# A nanobody against a cyanobacterial GIY-YIG nuclease

A phenylalanine stands on a short helix at the centre of this site, with an aspartate on one side and an isoleucine on the other. The target is a GIY-YIG nuclease family protein from Cyanobacteriota, possibly a single domain of it, and the binder is a 122-residue nanobody. All structures and effects on binding described here were computed, and none has been tested by experiment.

Target sequence: MTDDVEVQALAILDSLTNTPFEQCIPITRSFKNVTANASIYAVRHRELGLLYVGKTRYSRERFRDGHKAFLWSWLDHYDPEDVRLLLYPLDFIQLQTLSSSLEAIIIAAAKPPYNARYPARD

Starting nanobody: QVQLVESGGGLVQAGGSLRLSCAASGRGFSRYTIGWFRQAPGKERDIVAAISGNGAYTYYADSVKGRFTISRDNAKNTVYLQMNSLKPEDTAVYYCNAQRLNDNRLTFITSWGQGTQVTVSS

Numbering runs sequentially along each chain and follows no antibody scheme.

In the starting model, the binder's Phe37, Ile47 and Gln99 surrounded that phenylalanine, target Phe92, while binder Thr33 hydrogen-bonded to target Asp91. CDR2 covered the target's Ile93 to Leu98 and reached its N-terminus. CDR3 lay along target residues Tyr88 to Asp91. Each mutant was made from the best design so far and compared with it.

## G35R

Binder Gly35, in CDR1, made no steady contact with the target. With arginine there, the mutant ranked lower and was dropped. It could not be placed on the target with confidence, so no contacts explain the result. The long, charged side chain may have been hard to accommodate in this starting context.

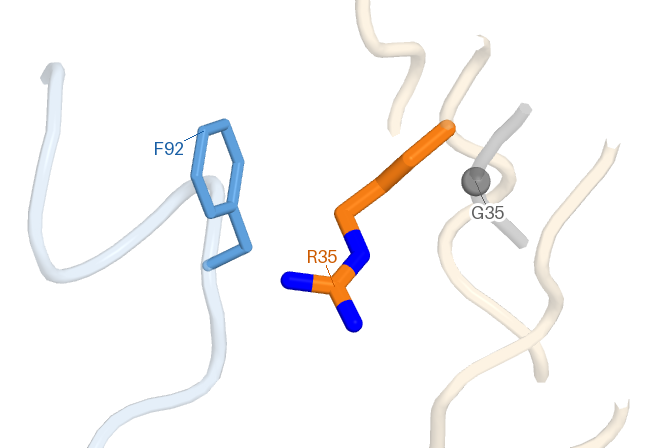
G35R near target Phe92, with the old side chain in gray, the new one in orange and target residues in blue. Throughout, dashed lines are the polar contacts of just the one model drawn; the discussion ignores those that don't recur across predictions.

## N54V

Asn54, in the binder's CDR2, rested against target Met1. Replacing it with valine came out ahead in the prediction, and the mutation was carried forward.

Val54 packed on target Asp3 and hydrogen-bonded to it through the backbone. Binder Ser52 and the backbone of Gly55 also gained bonds to Asp3, and Ser52 met target Ile93, although binder Tyr59 lost target Thr97. Valine's side chain cannot form hydrogen bonds, so it probably helped by settling the loop around the aspartate.

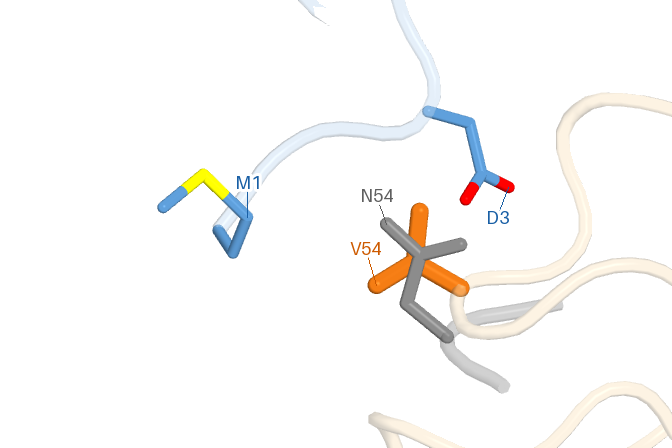
N54V with target Met1 and Asp3.

## S52R/L101M

Binder Ser52 hydrogen-bonded to target Asp3 and packed on Ile93, while Leu101, in CDR3, lay on target Tyr88 and Pro89. The double mutant fell far behind in the prediction and was discarded.

No reliable binding pose emerged. Arginine may have been too large for the space serine filled, but the two mutations were not separated, and methionine may have contributed.

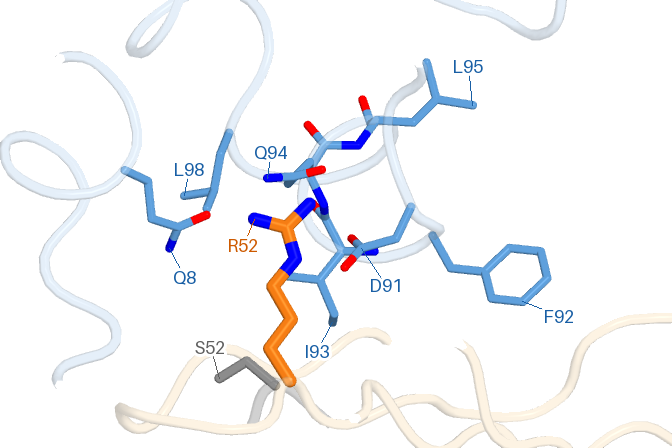
S52R, overlaid on the earlier design's pose, with target Gln8, Asp91 to Leu95, and Leu98.

## Y59W

The binder's Tyr59, in CDR2, packed on target Gln96. With tryptophan, the modelled interaction got stronger, and this became the best design so far.

Trp59 kept Gln96 and also reached target Phe92, while binder Phe37 and Gln99 stopped packing on that ring. The broader indole probably covered the phenylalanine well enough to outweigh those losses.

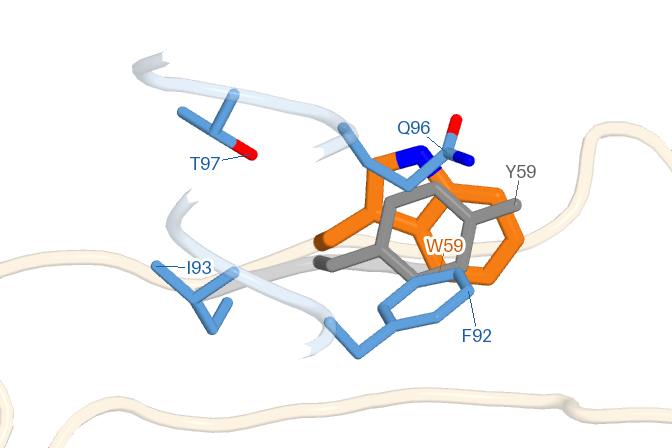
Y59W with target Phe92, Ile93, Gln96 and Thr97.

## G35R/N102D

Neither Gly35 nor the CDR3 residue Asn102 of the binder touched the target steadily. The pair of mutations ranked higher, and both were kept.

Arg35 packed on target Phe92, while Asp102 remained out of contact. Binder Leu106 gained target Tyr88, and Thr33 stopped packing on target Asp91. Arginine can lie against an aromatic ring with both its aliphatic stem and its flat, charged tip, which may have helped. However, G35R alone had ranked lower in the starting design. The difference could lie in Asp102, in Val54 and Trp59, or in their combination.

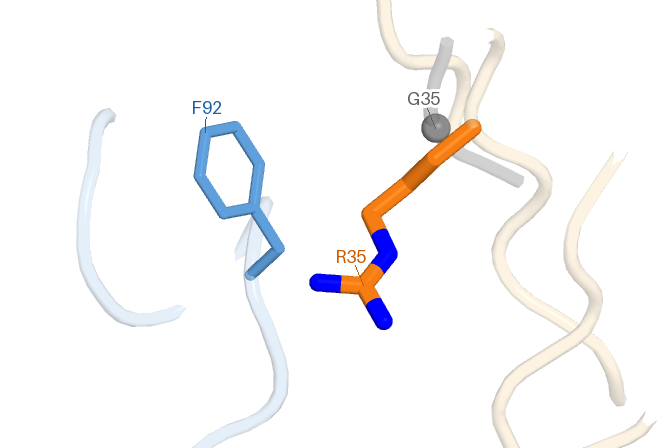
G35R with target Phe92.

## V54N/N104S

Binder Val54 now packed on target Thr2 and Asp3 and kept its backbone bond to Asp3. Asn104, in CDR3, had no steady partner. This mutant was expected to be a much weaker binder and was set aside.

Its position on the target was too uncertain to read contacts from. Loss of the valine was the more obvious suspect, though this pair alone could not establish that.

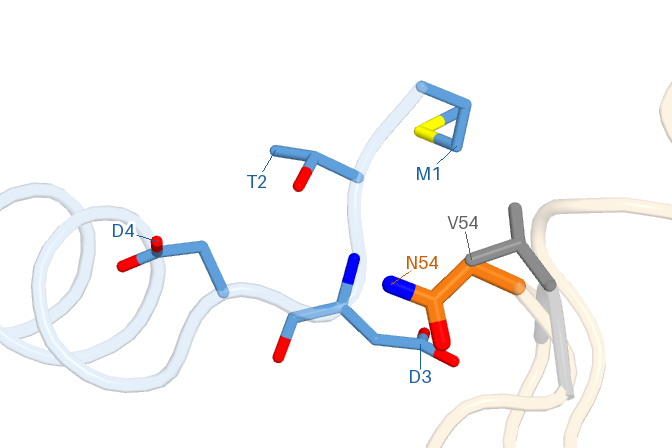
V54N, overlaid on the earlier design's pose, with target Met1, Thr2, Asp3 and Asp4.

## V54N

Here the only change was to binder Val54, which touched target Thr2 and Asp3. The mutant ranked lower, though less sharply than the double mutant, and valine stayed.

Asn54 still packed on Asp3 but lost Thr2 and the backbone bond. Binder Ala56 also lost its bond to Asp3, and Leu106 left target Tyr88. New contacts from binder Tyr57 to the target's Val5 backbone and from binder Arg105 to Tyr88 evidently did not compensate. This supported the idea that valine helps organize CDR2.

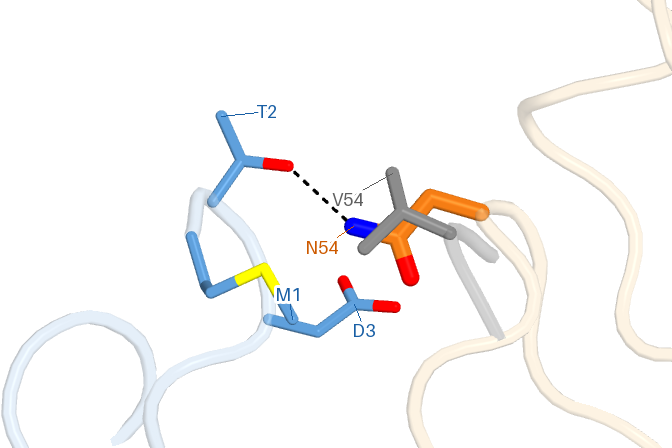
V54N with target Met1, Thr2 and Asp3.

## N104S

Binder Asn104, which had no steady contact, was changed to serine on its own. The prediction was essentially unchanged, and the mutation was not adopted. Serine also stayed clear of the target. The large drop with V54N/N104S therefore exceeded what the single mutations suggested, for reasons the contacts did not reveal.

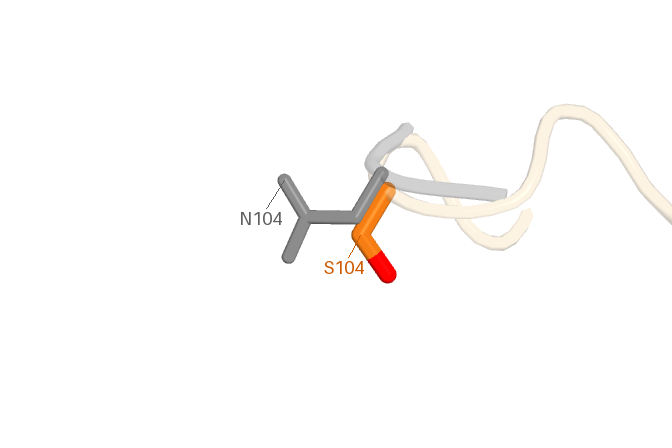
N104S, with no target residue close enough to be drawn.

## Y57F

Tyr57, in the binder's CDR2, packed on target Asp3, Ile93 and Leu98. Removing its hydroxyl weakened the modelled interaction, so tyrosine was retained.

Phe57 kept Asp3 and Leu98 but lost Ile93, and binder Leu106 came off target Tyr88. The hydroxyl had made no steady hydrogen bond to the target in the best design so far, so it may have mattered mainly for positioning the ring.

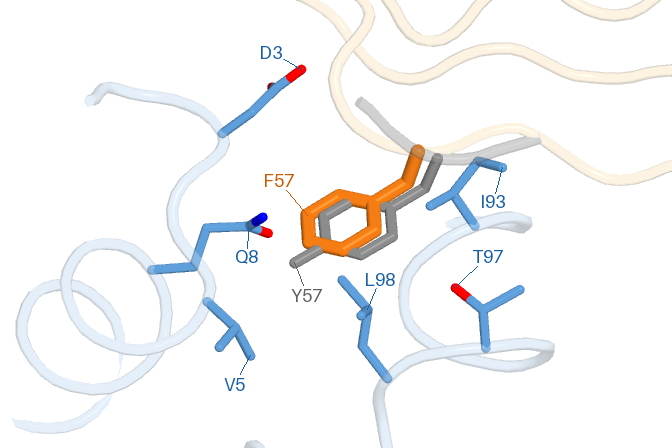
Y57F with target Asp3, Val5, Gln8, Ile93, Thr97 and Leu98.

## I51L

Binder Ile51, in CDR2, only grazed target Ile93. Its isomer leucine ranked far lower and was rejected.

The model gave no trustworthy pose, and so light a contact cannot explain the drop. This position usually faces a nanobody's core, so the altered branching may have disturbed the support beneath CDR2.

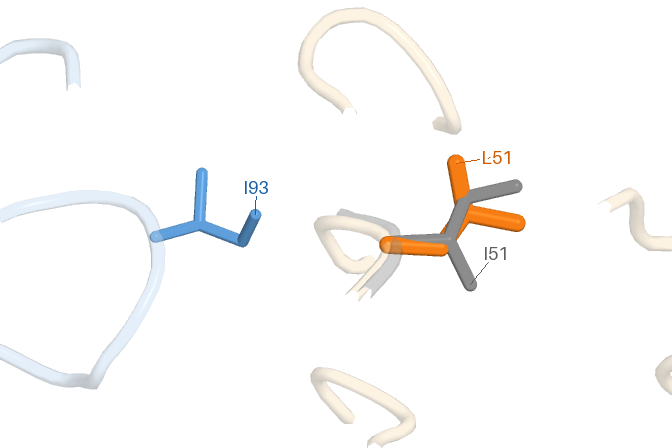
I51L, overlaid on the earlier design's pose, with target Ile93.

## L106Q

The binder's Leu106, in CDR3, lay against target Tyr88 and Pro89. Glutamine came out behind in the prediction, and leucine remained.

Gln106 only brushed Pro89. Binder Arg105 moved onto Tyr88, and Tyr57 lost target Ile93. A polar amide was probably a poor match for the largely nonpolar faces of the tyrosine and proline rings.

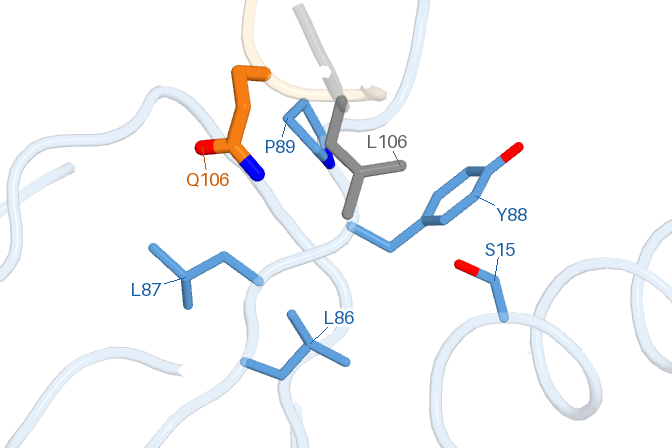
L106Q with target Ser15, Leu86, Leu87, Tyr88 and Pro89.

## R35G/W59Y

Binder Arg35 and Trp59 both packed on target Phe92, and Trp59 also touched Gln96. Returning both to their starting residues gave a weaker predicted binder, so the reversions were dropped.

Gly35 made no steady contact, and Tyr59 held only Gln96. Binder Ala50 lost Phe92 too, while Thr33 regained its packing on target Asp91. Uncovering the phenylalanine was the likely cost, although the share of each reversion was not isolated.

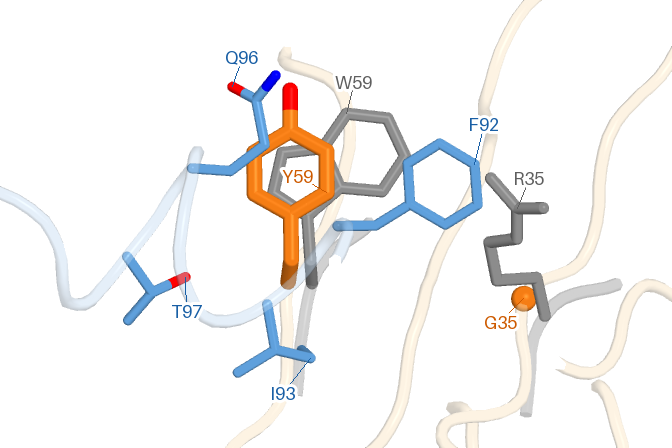
R35G/W59Y with target Phe92, Ile93, Gln96 and Thr97.

## N104S/R105S

Neither Asn104 nor Arg105 in the binder's CDR3 had a steady contact at this stage. With serine at both, the mutant ranked about level and was not taken forward. The serines made no steady contacts either. Arg105 had touched target Ser15 and Tyr88 in the starting design, but now appeared dispensable.

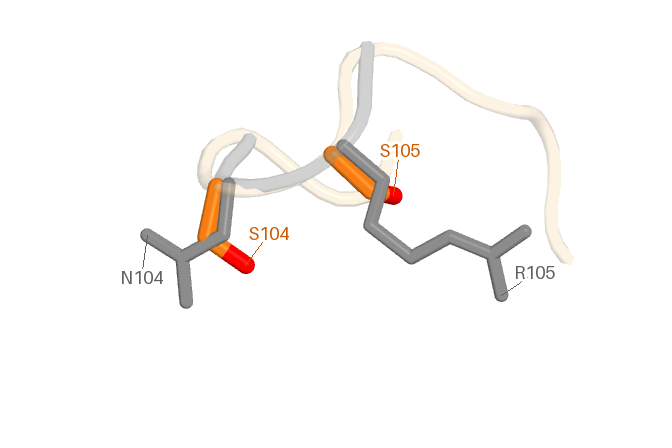
N104S/R105S, with no target residue near enough to be shown.

## L101G

Binder Leu101 shared target Tyr88 and Pro89 with Leu106. Removing its side chain made the modelled interaction weaker, and leucine was kept.

Gly101 had no steady contact. Binder Leu106 also lost Tyr88, and Tyr57 lost target Ile93. Glycine removed nonpolar surface and may have loosened CDR3, which suggested that the two leucines support each other.

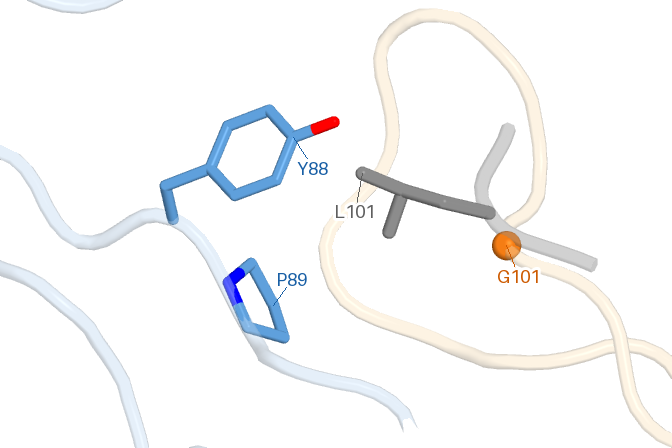
L101G with target Tyr88 and Pro89.

## V54N/R100L

Binder Val54 contacted target Thr2 and Asp3, whereas Arg100, in CDR3, had no steady partner. The prediction for this pair barely moved, and the best design so far stood.

Neither Asn54 nor Leu100 touched the target steadily. Since V54N alone had ranked lower, R100L may have offset it, but the contacts did not show how, and R100L was never tried alone. Valine's advantage thus seemed to depend on context.

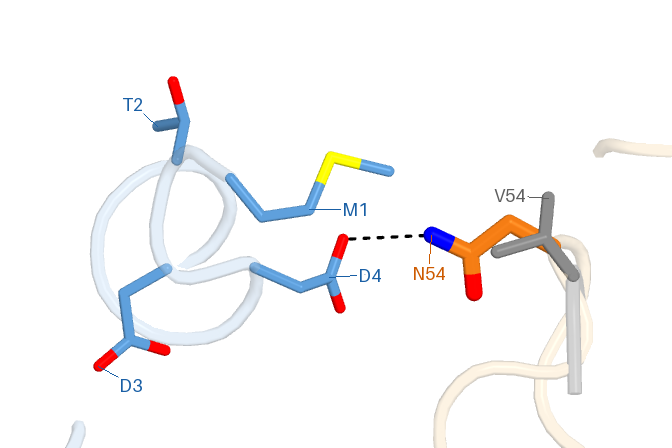
V54N with target Met1 through Asp4.

## F108Y

Phe108, in the binder's CDR3, packed along target Pro89, Leu90 and Asp91. Adding a hydroxyl lowered the ranking, so phenylalanine stayed.

Tyr108 hydrogen-bonded to the target's Leu90 backbone and packed on Leu90 and Ala36, but gave up Pro89 and Asp91. Binder Tyr57 gained a bond to the target's Val5 backbone and lost Ile93. The ring probably shifted to satisfy its hydroxyl, at the expense of better packing.

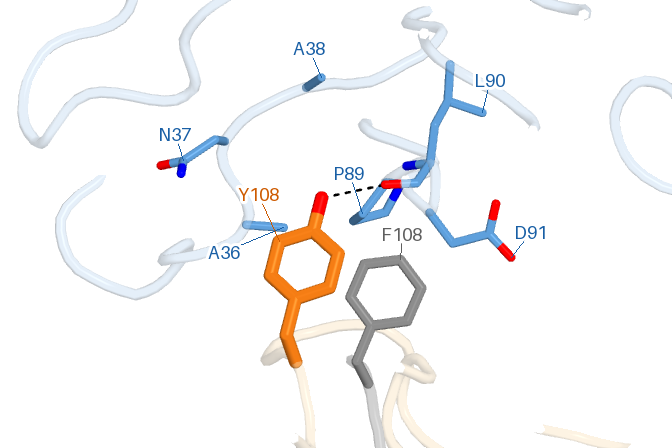
F108Y with target Ala36, Asn37, Ala38, Pro89, Leu90 and Asp91.

## Y57Q

Binder Tyr57, lying on target Asp3, Ile93 and Leu98, was replaced with glutamine. The mutant was expected to bind more weakly and was not kept.

Gln57 still touched Ile93 and Leu98, and it hydrogen-bonded to target Gln8 and the Asp3 backbone. Those bonds apparently did not make up for losing a broad, rigid ring. Together with Y57F, this suggested that both the ring and the hydroxyl of tyrosine were useful.

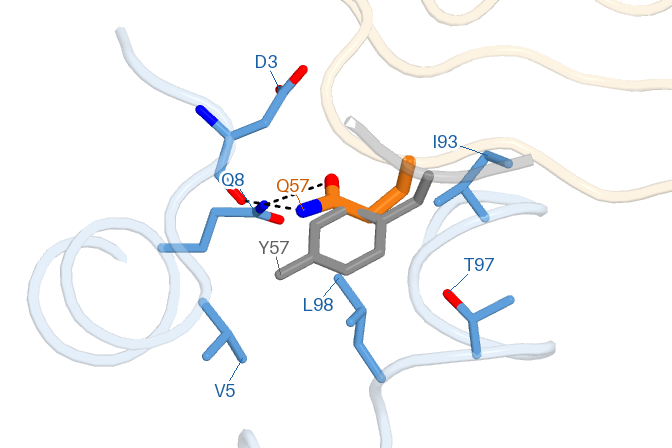
Y57Q with target Asp3, Val5, Gln8, Ile93, Thr97 and Leu98.

## A56V/N104S

Binder Ala56, in CDR2, packed on target Asp3 and bonded to it through the backbone, while Asn104 had no steady contact. The mutant came out about even in the prediction and was not adopted.

Val56 preserved both interactions, and Ser104 stayed out of contact. A backbone bond needs no particular side chain, which may explain why the extra bulk changed little.

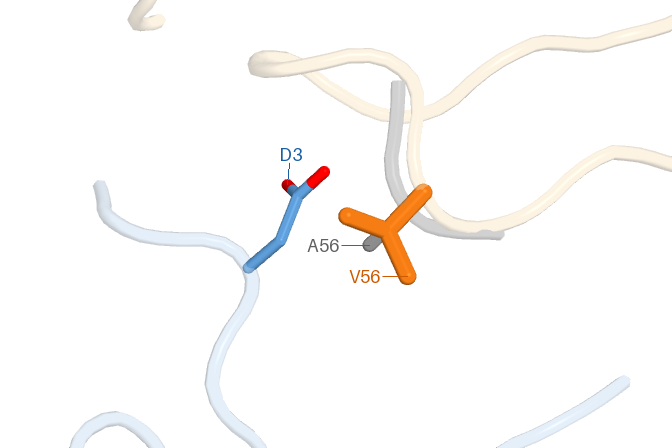
A56V with target Asp3.

## The best design and what the target wants

The best design overall carried G35R/N54V/Y59W/N102D. It ranked far higher than the starting nanobody, although its predicted interface was only moderately confident.

Final nanobody: QVQLVESGGGLVQAGGSLRLSCAASGRGFSRYTIRWFRQAPGKERDIVAAISGVGAYTWYADSVKGRFTISRDNAKNTVYLQMNSLKPEDTAVYYCNAQRLDDNRLTFITSWGQGTQVTVSS

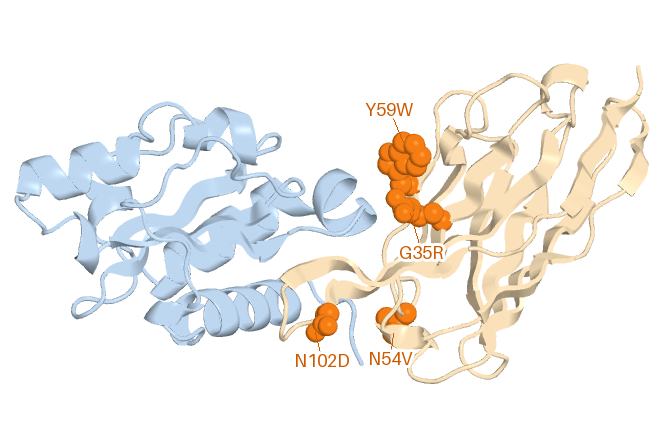
The final complex, with the target in pale blue, the binder in pale orange and the side chains that differ from the start as orange spheres.

The predictions favor covering target Phe92 with large side chains. Binder Trp59 and Arg35 did this alongside Ile47 and Ala50, though arginine was favored only together with Val54, Trp59 and Asp102. Beside them, binder Thr33 hydrogen-bonded to target Asp91, and Gln99 to the Phe92 backbone. Neither was varied.

At target Asp3, the models favor a compact CDR2 that offers hydrogen bonds from Ser52 and the backbone of residues 53 to 56. Valine was generally preferred at binder position 54, with Ile51 supporting the loop and Tyr57 spanning target Ile93 and Leu98.

Along target Tyr88 to Asp91, they favor nonpolar side chains: Leu101, Leu106 and Phe108 in the binder's CDR3. Binder positions 104 and 105 tolerated serine, and 56 tolerated valine.

The predictions argue against removing the side chain at binder position 101, changing the branching at 51 and, less certainly, adding bulk at 52. They also argue against trading packing for polarity, since Gln57 and Tyr108 each added hydrogen bonds and still ranked lower.